The binder covers a patch of β-strands, with mixed oily and charged side chains, on a chagasin domain-containing protein (proteinase inhibitor family I42) from Mariniradius. All structures and binding effects here are computed, not measured at the bench.

Target sequence: MKTLSEPNHGSEQLFQPKEHFKIELTSNPSTGYIWEVTKIDPSMLLMVYEDQIRYTSEKIGLGSLMIFEFEALKSGETDLELIYRRTWDPNSVMNRFYIKIQIQ

Starting minibinder, 85 residues: MEIEVEVRPDPSSPSGLSARVRVSGELDYEEKKRLLKKVKRAVEEELGAELLPSYKARFRDGTVRFQARTEDGRVIDLEFPIIIQ

Co-folded model of the target and the binder:
Amino acid sequence: MKTLSEPNHGSEQLFQPKEHFKIELTSNPSTGYIWEVTKIDPSMLLMVYEDQIRYTSEKIGLGSLMIFEFEALKSGETDLELIYRRTWDPNSVMNRFYIKIQIQ
Amino acid sequence: MEIEVEVRPDPSSPSGLSARVRVSGELDYEEKKRLLKKVKRAVEEELGAELLPSYKARFRDGTVRFQARTEDGRVIDLEFPIIIQ
């Protein structure tokens, strides 16, 4: 299973129908910021798993890893966008993750 | 890892079902996937009907939200804590 992370922002990805992939993104839950999927075409992609794993890092202290898993559904081109923002303030955007996806 | 799943009828739940999950320790990704397969089977057994292969799951703050559909379109939406013994 392919795993994408922050360095893959802005990339173009190729998958086959029924193929699964993960996106792993860092977050700091103590600030109220979380990653949310804000652009997805449900005819092309299905989010099948969402998780948040807390950890302690000597570099950044308490943090978390947000994991999103998707299934590619049918052939075509689609986009996927996630926004790092506070849930109560959609205008609080701190970061963005975007990929273009080809399903063949 | 020990994973125990119980699904039962629950008239107070929007889906008419509730789930109880007990585990022997912290779960990694593969163990969480195994937990979800057990939940799916337990739901199917309780309903007497198969769920579509694709389901959605969210793990957050020690709670799981599990969303699935039967072939005839019934929506199953469960939310339950993971109890570590």

The binder meets this patch mainly with its first helix and third strand. Each candidate is compared with the parent sequence, the best design so far. Residues belong to the binder unless marked as the target's.

## Candidate 1

Q: Helix residue Tyr29 rests against target Lys22 and Tyr49 and hydrogen-bonds to target Glu69. Loop residue Ser54 hydrogen-bonds to target Glu71. Strand residue Phe59 contacts target Tyr49 and Asp51 and pairs its backbone with target Glu50. How does p.Tyr29Asn/p.Ser54Asp/p.Phe59Pro change predicted binding?

A: It erodes binding severely, and no reliable complex emerges. Proline lacks a backbone NH for strand pairing, aspartate may repel target Glu71, and asparagine offers no ring. Any could contribute.

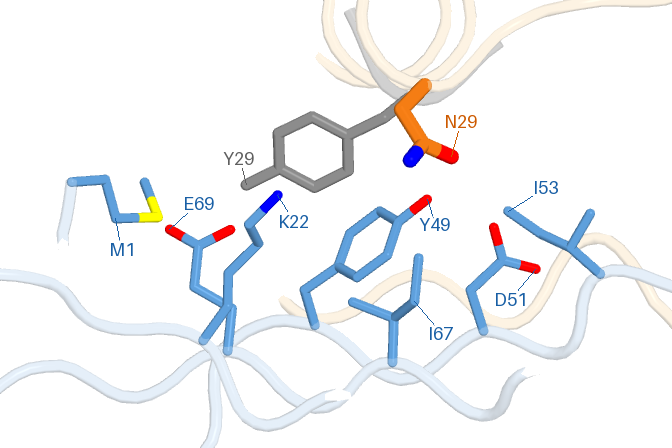
p.Tyr29Asn laid onto the parent's pose, with the old side chain gray, the new one orange, and target residues including Lys22, Tyr49 and Glu69 blue. In every panel, a dashed line is a polar contact in that particular model; the text goes by what most predictions agree on, which may be fewer bonds.

## Candidate 2

Q: Strand residue Lys56 touches target Leu46, while Tyr29 and Phe59 both contact target Tyr49. Would you expect p.Tyr29Phe/p.Lys56Asp/p.Phe59Tyr to destabilise the complex?

A: Yes, it is likely much destabilised, with no dependable placement. Losing the Tyr29 hydroxyl, adding one at 59, or putting an acid beside an oily patch could each be responsible.

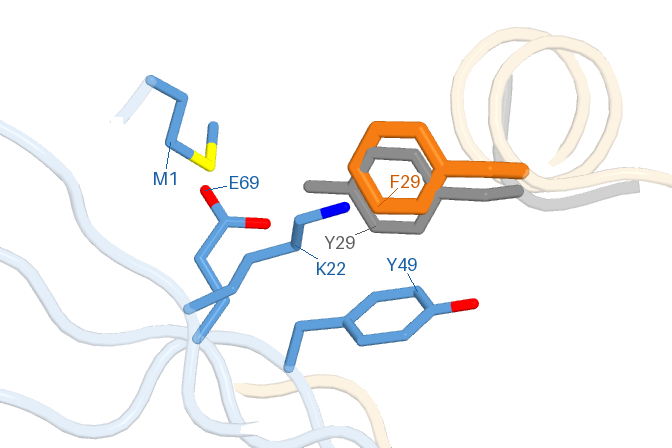
p.Tyr29Phe laid onto the parent's pose, near target Lys22, Tyr49 and Glu69.

## Candidate 3

Q: Tyr29 bonds to target Glu69, loop residue Tyr55 grazes target Val48, and strand residue Arg60 forms a salt bridge with target Glu50. Is p.Tyr29Trp/p.Tyr55Phe/p.Arg60Lys harmful or helpful?

A: Very harmful, by prediction, and the binder's position becomes uncertain. Tryptophan may fit poorly where tyrosine bonded, though its effect is not isolated.

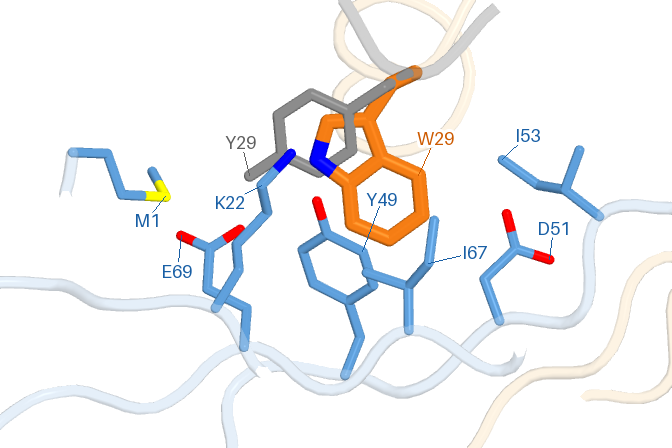
p.Tyr29Trp near target Lys22, Tyr49 and Glu69.

## Candidate 4

Q: Lys56, in the third strand, lies against target Leu46. Explain briefly how p.Lys56Leu changes binding.

A: It greatly boosts predicted binding. Leucine settles against target Met47 and Val48, probably because a branched, uncharged side chain suits these hydrophobic neighbours better than lysine does. This becomes the parent sequence.

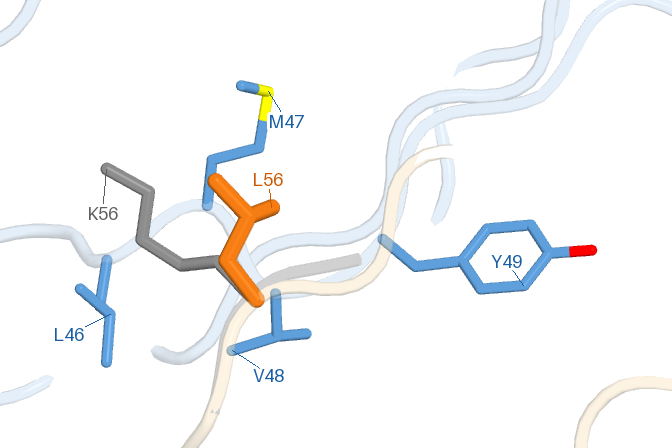
p.Lys56Leu beside target Leu46, Met47, Val48 and Tyr49.

## Candidate 5

Q: Leu56 contacts target Met47 and Val48. Next along the strand, Ala57 makes backbone hydrogen bonds with target Val48 and Glu50, and Phe59 leans on target Tyr49 and Asp51. Would you expect p.Leu56Gln/p.Ala57Phe/p.Phe59Arg to destabilise the complex?

A: Yes, probably severely, as no trustworthy arrangement is found. Two hydrophobic contacts turn polar, and a bulky ring may crowd the paired strands.

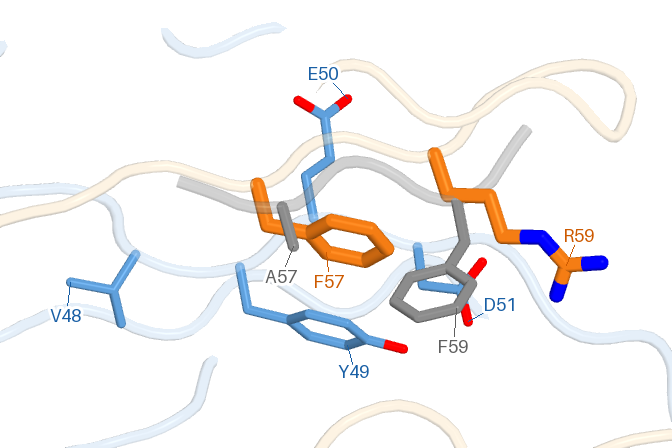
p.Phe59Arg and p.Ala57Phe near target Val48, Tyr49, Glu50 and Asp51.

## Candidate 6

Q: Neither Glu30 in the first helix nor Val75 in the fifth strand keeps contact with the target. Is p.Glu30Asp/p.Val75Pro harmful or helpful?

A: It is predicted to help. The new residues also make no lasting contact, so the interface does not explain the gain. Both join the parent sequence.

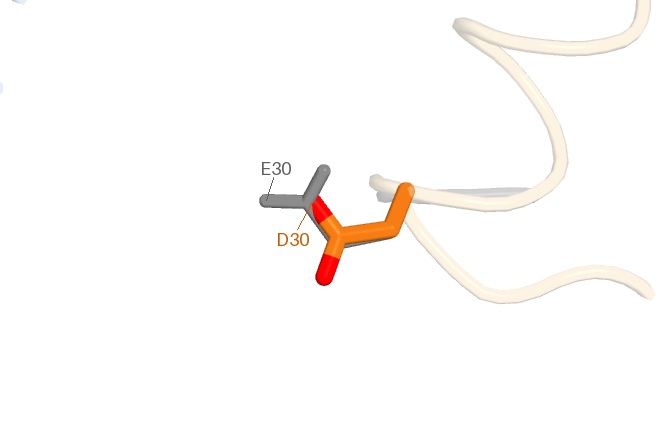
p.Glu30Asp, with no target residue close enough to draw.

## Candidate 7

Q: Arg60 forms a salt bridge with target Glu50. How does p.Arg60Asn change binding?

A: It leaves predicted binding about as is. Asparagine makes no persistent contact, suggesting that the bridge is dispensable. The parent sequence stays.

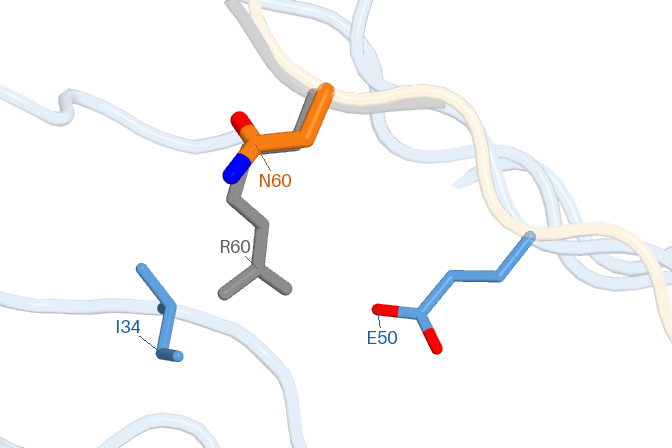
p.Arg60Asn near target Ile34 and Glu50.

## Candidate 8

Q: Would you expect p.Arg60Trp, replacing the same partner of target Glu50 with a large ring, to destabilise the complex?

A: No, stability likely stays about the same. Tryptophan finds no regular partner either, so this position appears tolerant. The substitution is not kept.

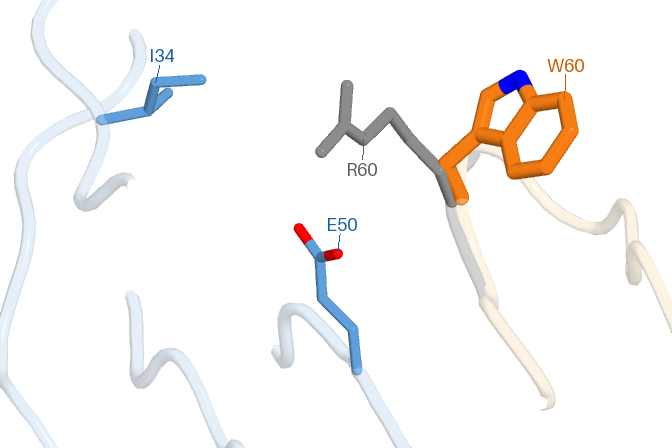
p.Arg60Trp near target Ile34 and Glu50.

## Candidate 9

Q: In the current parent, Leu56 touches target Met47, Val48 and Tyr49. Its strand neighbour Arg58 lies against target Glu50 and forms a salt bridge with it, while Phe59 contacts target Tyr49 and Asp51. Is p.Leu56Trp/p.Arg58Lys/p.Phe59Asn harmful or helpful?

A: Strongly harmful in the prediction, which yields no convincing complex. Lysine keeps the charge, but tryptophan may be too large and asparagine gives up aromatic packing. Their shares cannot be separated.

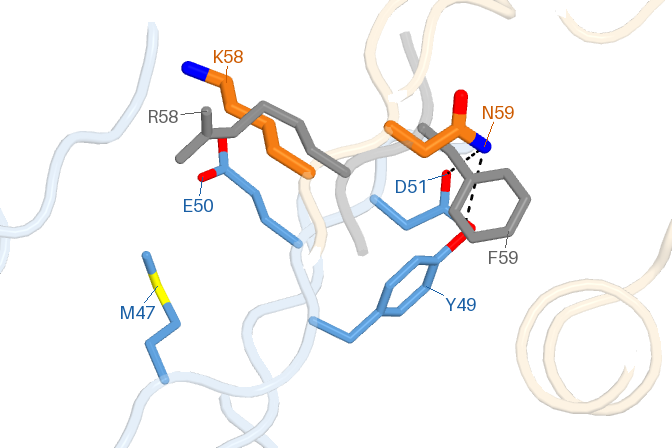
p.Phe59Asn and p.Arg58Lys near target Met47, Tyr49, Glu50 and Asp51.

## Candidate 10

Q: Glu2 in a loop, Lys37 in the first helix and Leu78 in the fifth strand have no sustained target contacts. How does p.Glu2Arg/p.Lys37Glu/p.Leu78Ile change binding?

A: It boosts predicted binding. None of the replacements engages the target, so contacts offer no explanation, and no single substitution can be credited. All three enter the parent sequence.

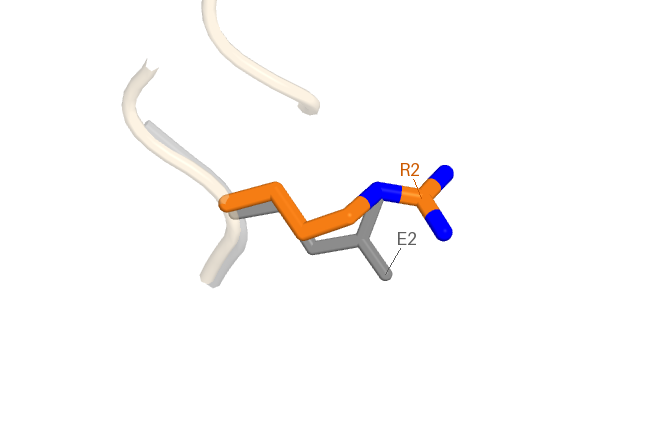
p.Glu2Arg, with no target residue within drawing range.

## Candidate 11

Q: Ala57 pairs through its backbone with target Val48 and Glu50. Would you expect p.Ala57Lys to destabilise the complex?

A: Yes, it is likely much destabilised. Lys57 still bonds to the backbones of both, and Phe59 gains a backbone bond to target Gln52. However, Ser54 loses target Glu71 and Leu56 loses target Val48. The longer side chain probably shifts how the strand sits.

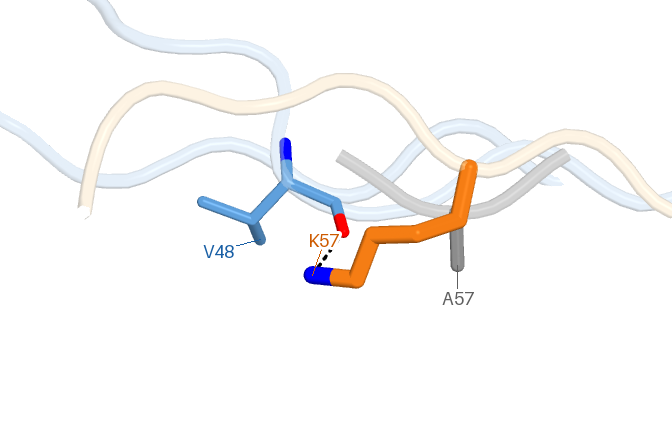
p.Ala57Lys beside target Val48.

## Candidate 12

Q: Loop residue Asp61 forms a salt bridge with target Arg54. Is p.Asp61Gly harmful or helpful?

A: Neither; it is predicted to be roughly neutral. Glycine loses the contact, so this peripheral bridge seems to contribute little. The parent sequence is unchanged.

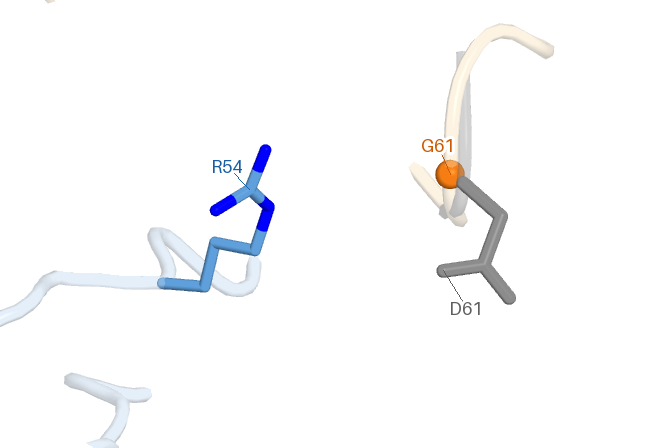
p.Asp61Gly near target Arg54.

## Candidate 13

Q: Arg58 pairs its charge with target Glu50, and Phe59 rests on target Tyr49 and Asp51. Explain briefly how p.Arg58Ser/p.Phe59Tyr changes binding.

A: It sharply erodes predicted binding. Serine touches target Glu50 but cannot form the salt bridge. Tyr59 keeps its backbone bond and its contact with target Asp51, but loses target Tyr49. Either loss may matter, and a new contact between Tyr29 and target Ile67 does not compensate.

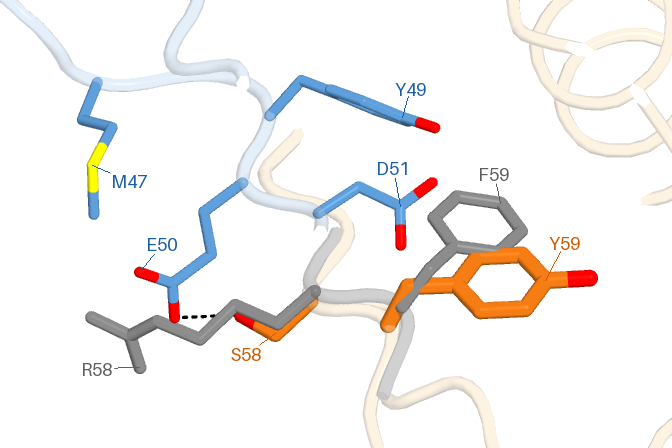
p.Phe59Tyr and p.Arg58Ser near target Tyr49, Glu50 and Asp51.

## Candidate 14

Q: Tyr29 contacts target Lys22 and Tyr49 and bonds to target Glu69. A helical turn away, Lys32 touches target Tyr49 and forms a salt bridge with target Asp51. Would you expect p.Tyr29Phe/p.Lys32Arg to destabilise the complex?

A: Yes, likely by a wide margin. Phe29 keeps its packing and adds target Ile67, but has no hydroxyl for target Glu69. Arg32 keeps the bridge but leaves target Tyr49. Even these conservative substitutions remove contacts that may be important.

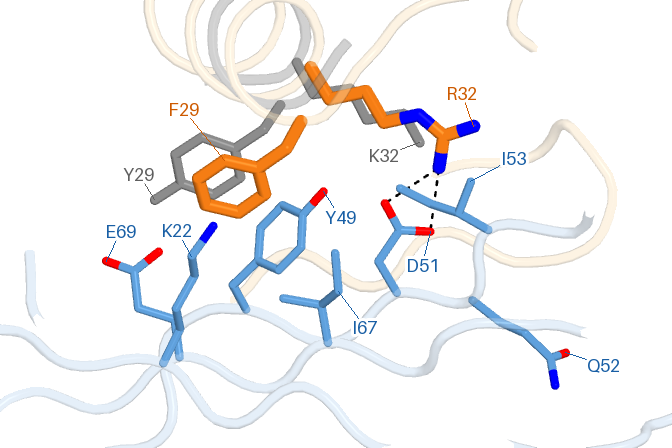
p.Tyr29Phe and p.Lys32Arg near target Lys22, Tyr49, Asp51, Ile67 and Glu69.

## Candidate 15

Q: Helix residue Leu36 sits against target Tyr49, and Arg58 bridges to target Glu50. Is p.Leu36Val/p.Arg58Tyr harmful or helpful?

A: It is computed to be very harmful, leaving the docking unresolved. Valine may be too short to reach the target's ring, and tyrosine lacks the positive charge.

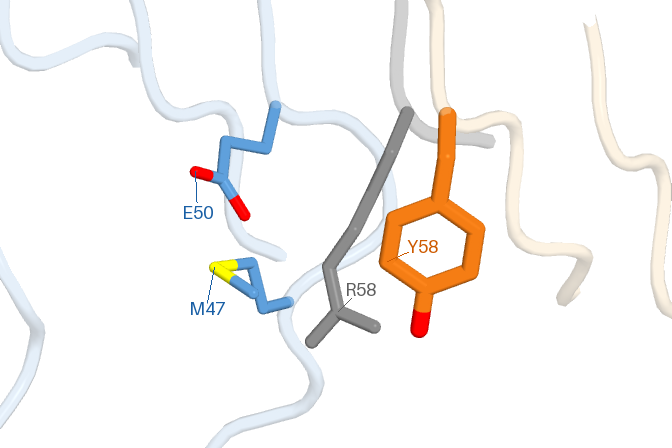
p.Arg58Tyr near target Met47 and Glu50.

## Candidate 16

Q: Lys32 contacts target Tyr49 and Asp51, and Ser54 hydrogen-bonds to target Glu71. How does p.Lys32Arg/p.Ser54Ala change binding?

A: It erodes predicted binding. Arg32 retains the bridge to target Asp51 but trades target Tyr49 for Ile53, and Ala54 loses the hydrogen bond. Tyr29 gains target Ile67, while Leu56 loses all three of its partners. The binder may have shifted, through either substitution.

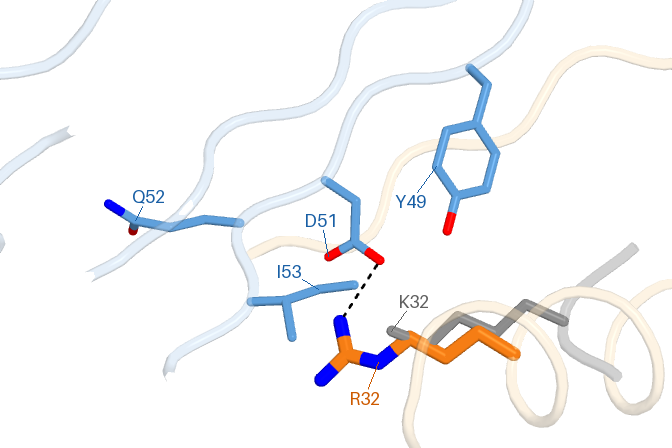
p.Lys32Arg near target Tyr49, Asp51, Gln52 and Ile53.

## The resulting design

Candidate 10 is the best overall, with a confidently modelled interface and much better predicted binding than the start. It carries p.Glu2Arg/p.Glu30Asp/p.Lys37Glu/p.Lys56Leu/p.Val75Pro/p.Leu78Ile.

Final sequence: MRIEVEVRPDPSSPSGLSARVRVSGELDYDEKKRLLEKVKRAVEEELGAELLPSYLARFRDGTVRFQARTEDGRPIDIEFPIIIQ

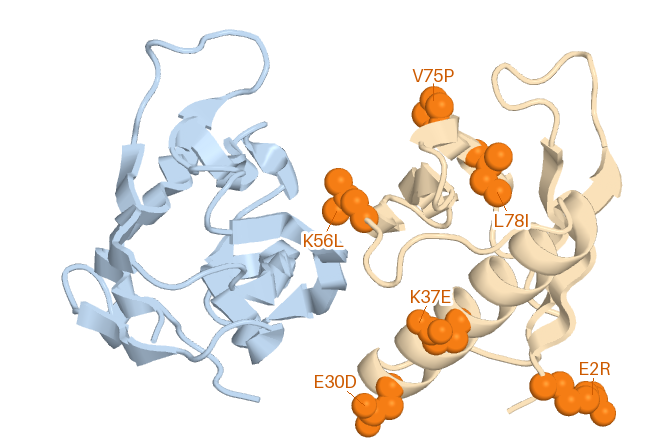
The whole final complex, with the target pale blue, the binder pale orange and side chains that differ from the start as orange spheres.

## What this target wants

The predictions favor a binder strand paired with target Val48 to Glu50, with a helix closing over target Tyr49. The clearest preferences, each from a single substitution, are hydrophobic leucine over lysine at 56 and small alanine over lysine at 57.

They also favor keeping Tyr29, Lys32, Leu36 and Phe59 around target Tyr49, along with polar partners for the target's acids: the Tyr29 hydroxyl for Glu69, Lys32 for Asp51, positive Arg58 for Glu50 and Ser54 for Glu71. That evidence comes from combined substitutions. Lys33 contacts target Tyr49 and Glu69 but is untested.

The salt bridges from 60 and 61 each appear optional, and substitutions away from the interface can help for reasons the contacts do not reveal. The predictions argue against bulk at 57, charge at 56, and replacements that give up contact with target Tyr49, even conservative ones.